# Designing a nanobody against methylated-DNA--protein-cysteine methyltransferase

The target is methylated-DNA--protein-cysteine methyltransferase from Gammaproteobacteria.

Target sequence: MTQEEKVQAILLVVASIPSGKVCTYGKIAEMASLKGHARLVGTVMKKLPSGSRIPWFRVINSQGKISFPENSEKYQQQKSLLEQEGIVFKGTKIDLKVAMWQV

Starting nanobody, numbered sequentially rather than by an antibody scheme: EVQLVESGGGLVQAGGSLRLFCAASGFDFDISLMAWLRQAPGKRREWVATINWDFFPFYADSVKDRFTISRDNAKNTVSLQMNSLKPEDTAIYFCARMFFSLNDGIFLTDAYWGQGTQVTVSS

Every structure and change in binding described here is a computational prediction, not a laboratory observation.

## L108→E

Is there any binding benefit from L108→E, in the binder's CDR3 loop?

Result: None. It is a predicted liability. L108 has no lasting contact with the target, and the glutamate variant cannot be placed reliably, so the contacts do not explain the decline. The starting design remains the incumbent, the best design so far.

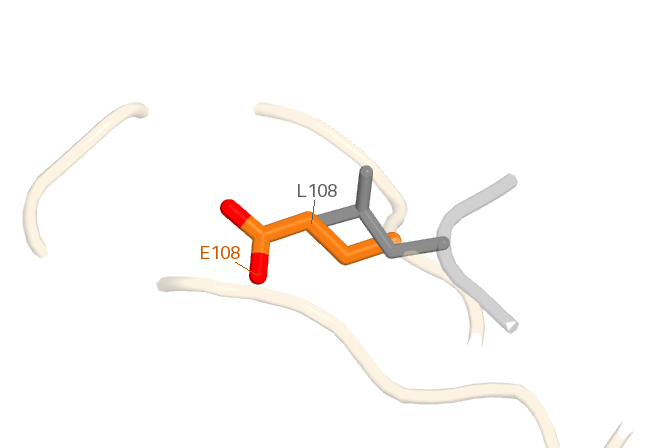
L108→E, with the old side chain gray and the new one orange; target residues, blue in close-ups, are too distant to appear here. Throughout, dashed lines are the polar contacts of just the one model drawn; the discussion ignores those that don't recur across predictions.

## M98→Q/F100→I/L108→E

How would you characterise the binding outcome of M98→Q/F100→I/L108→E, all in CDR3?

Result: Greatly improved binding is predicted. Binder I100 keeps the backbone hydrogen bond to target Q8 and the nonpolar contact with target L11 and L12, but lacks the phenylalanine's reach to A15. Binder position 98 only grazes Q8 before and after, and position 108 stays unengaged. Elsewhere, binder F56 and F58 lose their packing against target M31.

A compact aliphatic side chain may suit the target's leucines better than a ring, but no edit can be credited separately, and L108→E was unfavorable alone. This variant becomes the incumbent, with all three edits carried forward.

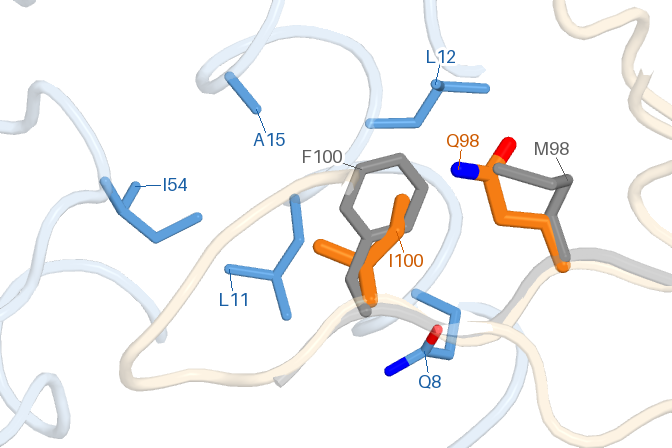
F100→I and M98→Q beside target Q8, L11, L12, A15 and I54.

## W53→A

Would W53→A, in CDR2, tighten or loosen the grip on the target?

Result: Loosen it sharply, by prediction. Binder W53 lies against target M1, A9 and S33, whereas alanine holds no steady contact. Binder F56 regains its packing with target M31 without making up the difference. The broad indole ring probably covers a surface that a methyl group cannot span, and the incumbent keeps W53.

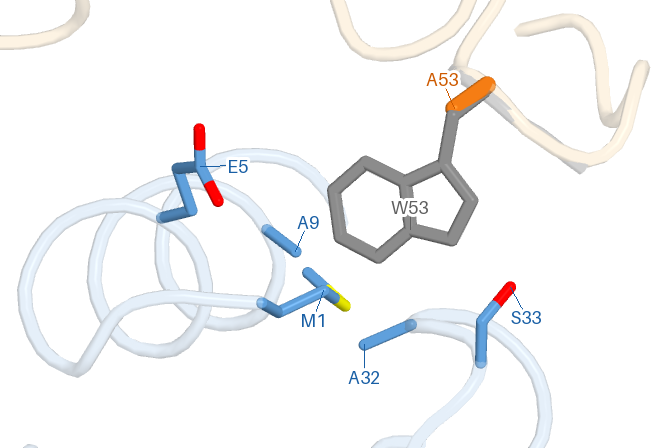
W53→A with target M1, E5, A9, A32 and S33.

## F58→T

Does binding gain anything from F58→T, in CDR2?

Result: Nothing. It is a severe liability in the model. Binder F58 rests against target L12, V13 and W101, a hydrophobic patch well suited to a phenyl ring. The threonine variant has no dependable bound arrangement, so its contacts are unknown. A short, polar side chain would plausibly leave that patch uncovered. F58 stays.

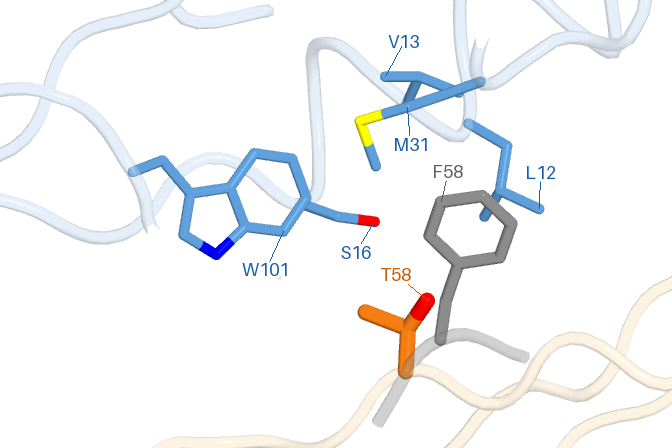
F58→T near target L12, V13, S16, M31 and W101.

## L33→I

What is the binding outcome of L33→I, in CDR1?

Result: Impaired binding is predicted. Leucine and isoleucine both meet target Q8 and L12, and binder F56 even recovers its packing with target M31, so the contacts alone do not account for the loss. These side chains are isomers, which points to shape: branching next to the backbone may fit less well against the target helix. The incumbent retains L33.

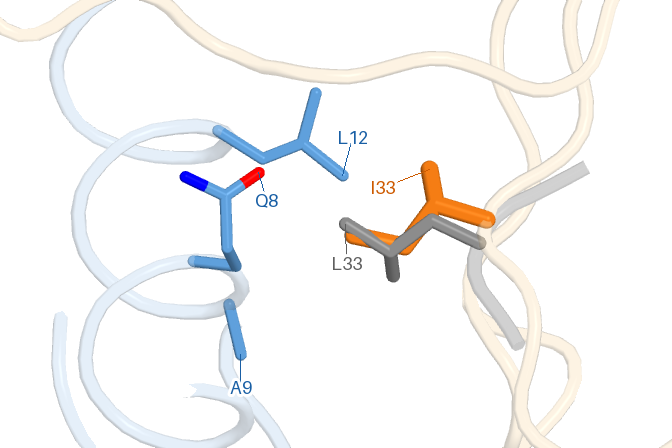
L33→I facing target Q8, A9 and L12.

## I100→Y

Would I100→Y, in CDR3, strengthen or weaken the hold on the target?

Result: Weaken it greatly, the model predicts. Binder I100 nestles against target L11 and L12 while its backbone hydrogen-bonds to Q8. With tyrosine, no trustworthy complex emerges. The starting phenylalanine could occupy this site, so a ring alone is an incomplete explanation. Tyrosine's hydroxyl may add length and polarity that these nonpolar surroundings cannot accept. I100 is kept.

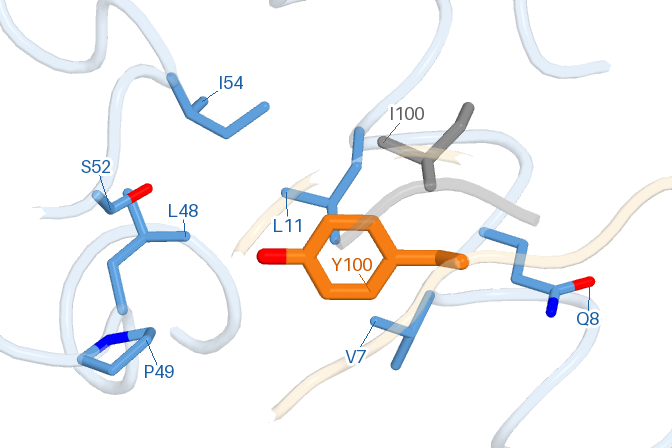
I100→Y among target V7, Q8, L11, L48, P49, S52 and I54.

## I31→N/T50→N/I100→Y

Is there any benefit from I31→N/T50→N/I100→Y, one edit in each CDR?

Result: None. The combination is a major predicted liability. In the incumbent, binder I31 only brushes target E5, binder T50 sits against target L12, and binder I100 engages target Q8, L11 and L12. The variant's position on the target is uncertain.

Adding polar groups around L12 could be costly, since they would give up water without an obvious new partner. However, I100→Y already fares very badly alone, so the asparagines cannot be judged. None of these edits is adopted.

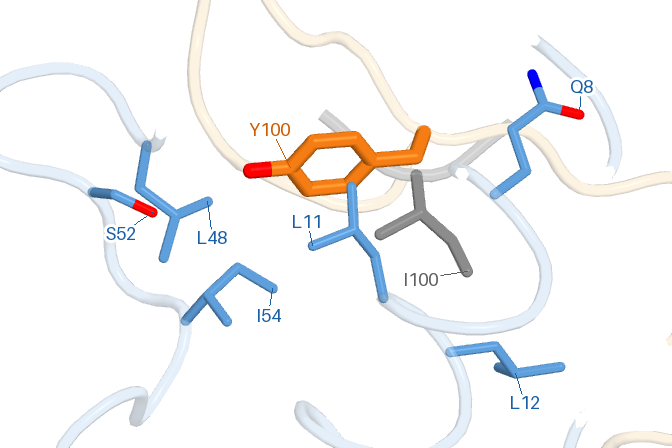
The I100→Y edit of this variant, with target Q8, L11, L12, L48, S52 and I54.

## F99→P

How does binding fare with F99→P, in CDR3?

Result: It is heavily impaired in the prediction. Binder F99 leans on target Q8, and the proline variant yields no convincing bound structure. Proline removes the aromatic surface, eliminates the backbone NH and restricts the shape of the loop. It may thereby also disturb neighboring binder I100, whose backbone bonds to Q8, although these effects cannot be separated. F99 remains.

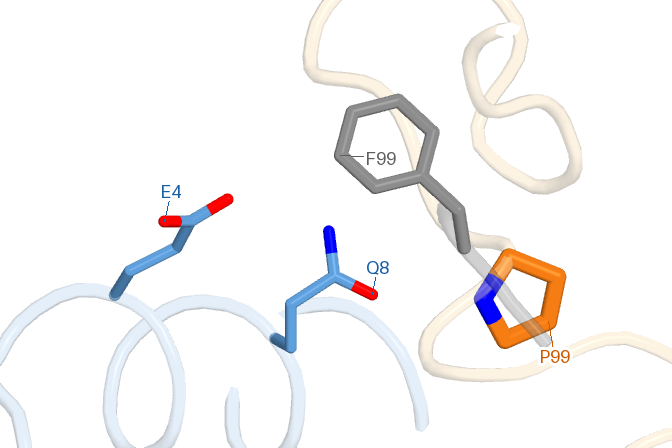
F99→P next to target E4 and Q8.

## T50→Y

Would T50→Y, in CDR2, make the grip tighter or looser?

Result: Much looser, as computed. The small binder T50 touches target L12, which is also surrounded by binder L33, F58 and I100. The tyrosine variant cannot be positioned with confidence. Crowding is a reasonable inference, because a large ring would have to find room among side chains already gathered on the same leucine. The incumbent keeps threonine.

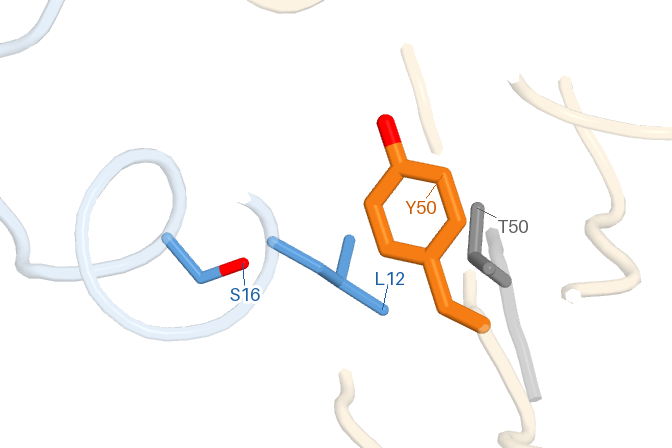
T50→Y alongside target L12 and S16.

## N52→W/W53→I/F58→T

Does N52→W/W53→I/F58→T, all within CDR2, offer any binding benefit?

Result: No, it is modelled as a serious liability. In the incumbent, binder N52 hydrogen-bonds to target S33, binder W53 covers target M1, A9 and S33, and binder F58 meets target L12, V13 and W101. The variant's contacts cannot be assigned reliably.

It discards the asparagine's amide along with two rings whose individual replacement was already very costly. A new tryptophan at position 52 apparently cannot stand in for them. The incumbent is unchanged.

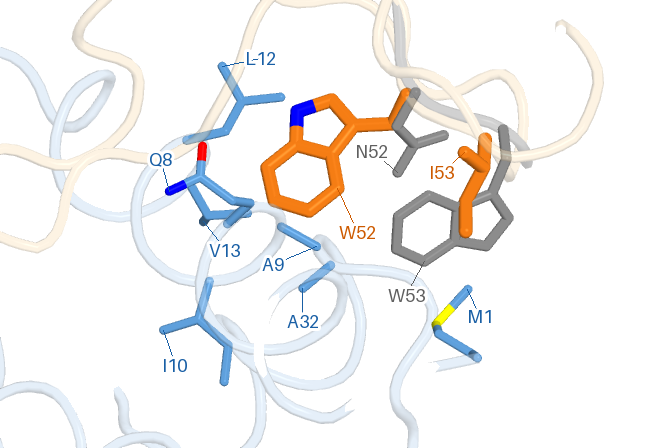
W53→I and N52→W, overlaid on the incumbent's pose, with target M1, Q8, A9, I10, L12, V13 and A32.

## L33→Y/N52→H/F56→H

How would you describe binding after L33→Y/N52→H/F56→H, spanning CDR1 and CDR2?

Result: Severely impaired, according to the model. Before the edits, binder L33 contacts target Q8 and L12, binder N52 bonds to target S33, and binder F56 skims target E30, M31 and S33. Afterward, there is no clear way for the binder to sit.

Tyrosine may be too bulky at a position sensitive even to isoleucine, and histidine may not reproduce the asparagine's hydrogen-bond geometry. The blame cannot be divided, and all three edits are dropped.

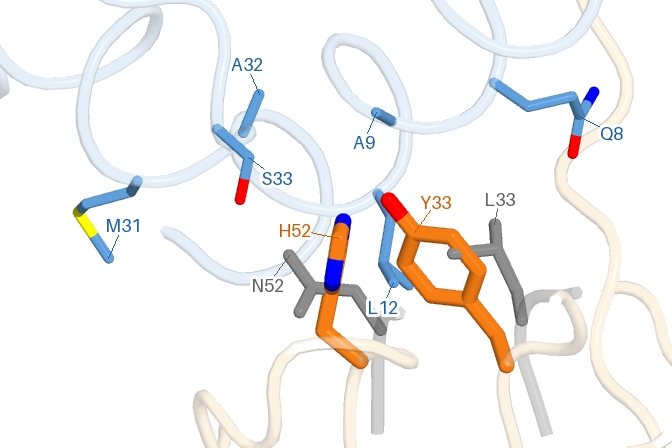
L33→Y and N52→H with target Q8, A9, L12, M31, A32 and S33.

## D54→E/L102→W/I106→L

Would D54→E/L102→W/I106→L, in CDR2 and CDR3, tighten or loosen the grip?

Result: Neither, likely, as predicted binding is about the same. Binder W102 preserves the leucine's contacts with target L11, L48 and P49 and its backbone hydrogen bond to S52, while extending to target V7, V44 and K47. Binder E54 still touches target S33 but loses the hydrogen bond that aspartate made. Binder position 106 meets target A15 either way. Elsewhere, binder F56 and I100 gain packing with target M31 and Q8, respectively.

The added surface may offset the lost hydrogen bond, or each edit may matter little. The incumbent stands.

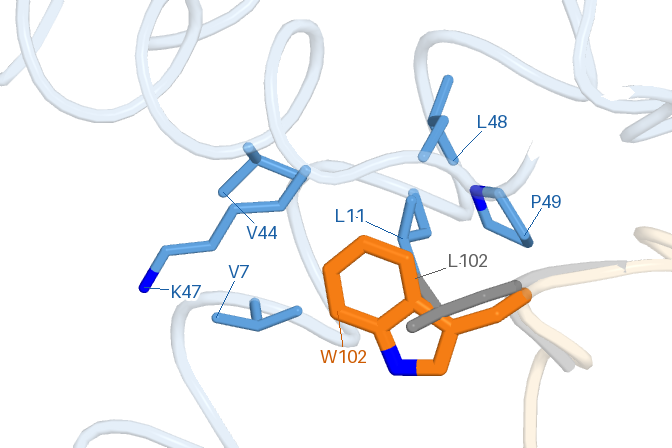
L102→W among target V7, L11, V44, K47, L48 and P49.

## F56→K

Is there any binding benefit from F56→K, in CDR2?

Result: Yes, a predicted benefit. Binder F56 makes only glancing contact with target E30, M31 and S33. Lysine forms a hydrogen bond to the backbone of E30 and lies against M31.

These target residues sit near the end of a helix, where backbone carbonyls are often free to accept a hydrogen bond. A flexible chain tipped with a donor probably uses this site better than a loosely engaged ring. The variant with K56 becomes the incumbent.

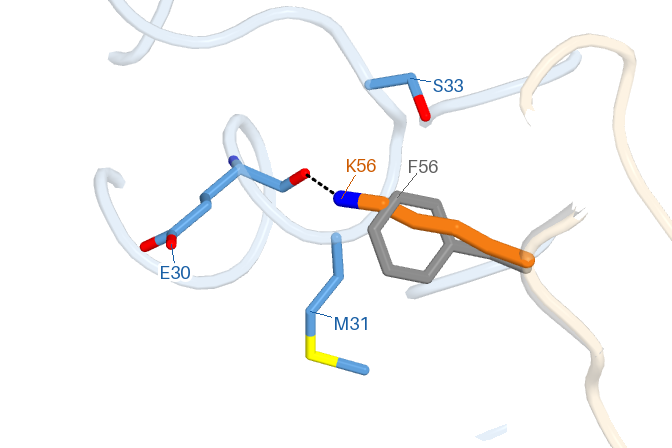
F56→K beside target E30, M31 and S33.

## I100→M

What happens to binding with I100→M, in CDR3?

Result: It is impaired in the model. Methionine retains the backbone hydrogen bond to target Q8 and the contact with target L11 and L12, and it adds packing against Q8. No lost contact explains the decline.

One possibility is that flexible methionine gives up more freedom on binding than compact, branched isoleucine. A preference for a compact side chain would also fit the phenylalanine and tyrosine outcomes here. I100 stays.

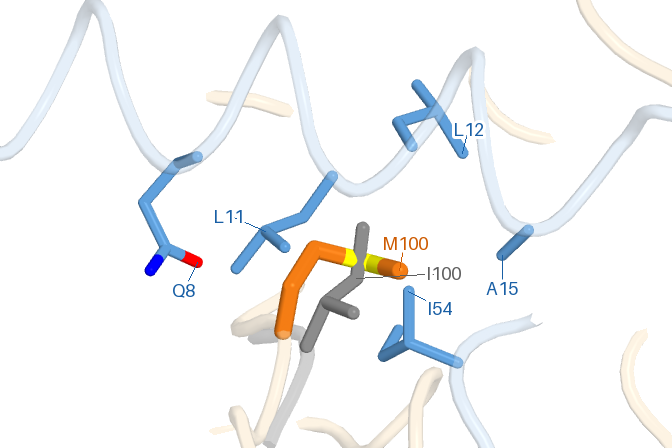
I100→M with target Q8, L11, L12, A15 and I54.

## L33→F

Would L33→F, in CDR1, firm up or slacken the hold on the target?

Result: Slacken it greatly, by prediction. Phenylalanine keeps the leucine's contacts with target Q8 and L12 and adds A9. Farther away, binder D61 now touches target P18, and binder K64 hydrogen-bonds to the backbone of target Q102.

Those distant changes suggest that the larger ring shifts the whole binder into a less favorable position. Additional contacts need not mean a better fit, and the incumbent keeps L33.

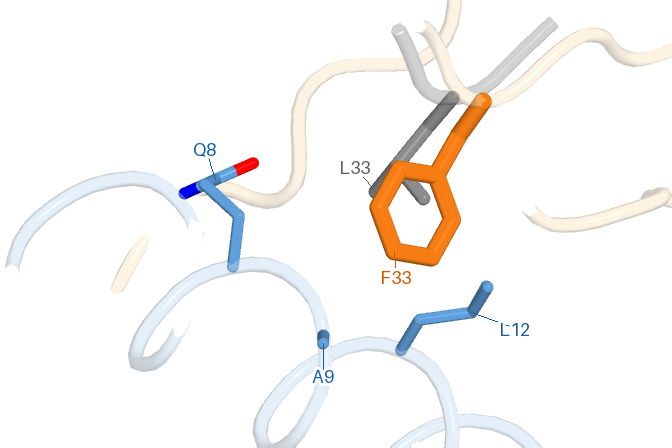
L33→F facing target Q8, A9 and L12.

## F107→A

Does F107→A, in CDR3, bring any binding benefit?

Result: Yes, the model predicts a benefit. Binder F107 only grazes target R53, and alanine has no persistent target contact, so no new interaction accounts for the gain. Removing a bulky, little-used ring might let CDR3 settle more comfortably, but that is conjecture. A107 is carried forward in the new incumbent.

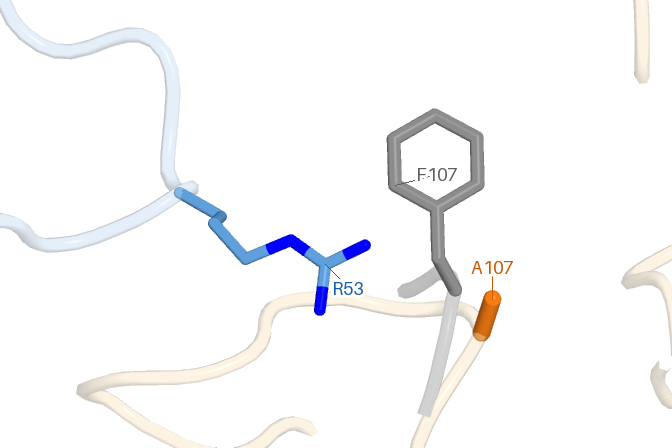
F107→A near target R53.

## T109→L

How would you characterise the binding outcome of T109→L, in CDR3?

Result: Greatly impaired binding is predicted. Binder T109 does not engage the target steadily, yet the leucine variant has no reliable placement. Interface contacts offer no explanation. The threonine's hydroxyl or branched shape may help support the loop that presents binder I100 and L102. T109 is retained.

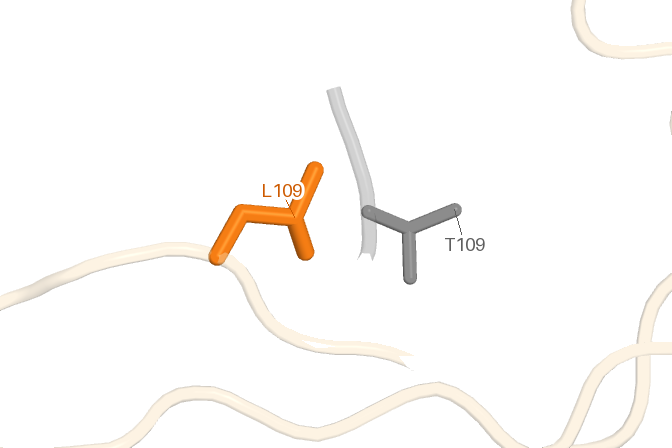
T109→L, overlaid on the incumbent's pose, with no target residue near enough to be drawn.

## L102→F

Would L102→F, in CDR3, tighten or loosen the grip on the target?

Result: Probably neither, since computed binding is essentially unchanged. Phenylalanine maintains contact with target L11, L48 and P49 and the backbone hydrogen bond to target S52. It also reaches target V7, while binder N103 loses its packing against P49.

As with tryptophan, the site seems to have room for a larger hydrophobic side chain without rewarding it. The incumbent keeps L102.

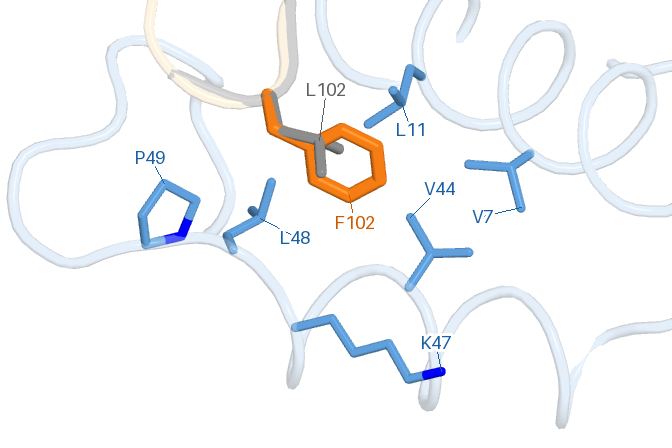
L102→F among target V7, L11, V44, K47, L48 and P49.

## The resulting design

The best design overall carries F56→K/M98→Q/F100→I/F107→A/L108→E. It is predicted to bind far better than the starting nanobody, and its interface is modelled with confidence.

Final sequence: EVQLVESGGGLVQAGGSLRLFCAASGFDFDISLMAWLRQAPGKRREWVATINWDFKPFYADSVKDRFTISRDNAKNTVSLQMNSLKPEDTAIYFCARQFISLNDGIAETDAYWGQGTQVTVSS

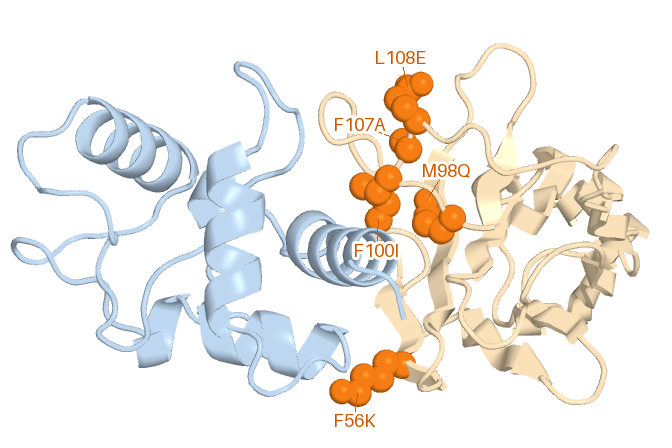
The whole final complex, with the target pale blue, the binder pale orange and the side chains that differ from the start shown as orange spheres.

## What does this target want from a binder?

The predictions favor a closely fitted, mostly nonpolar surface against the target helix bearing Q8, L11 and L12. Binder L33, T50, F58 and I100 converge on L12. The preferred side chains are leucine at 33, small threonine at 50, an aromatic ring at 58 and compact isoleucine at 100. Around this center, they favor keeping the broad ring of binder W53 over target M1, A9 and S33, and binder F99 against target Q8.

At the edge, the favored design uses polar groups with specific partners: binder N52 and D54 bond to target S33, and binder K56 to the backbone of target E30. Only the lysine's benefit is shown by a single edit.

In CDR3, binder L102 and N103 make backbone hydrogen bonds to target S52 and R53, respectively, and binder I106 rests on target A15. Leucine appears sufficient at 102, alanine is preferred to phenylalanine at 107, and threonine to leucine at 109. Binder Q98 and E108 have support only in combination with I100.

The predictions argue against large rings at binder positions 33 and 50, small replacements at 53 and 58, proline at 99, and tyrosine or methionine at 100. On this target, they favor a side chain that matches the available space over one that simply touches more residues.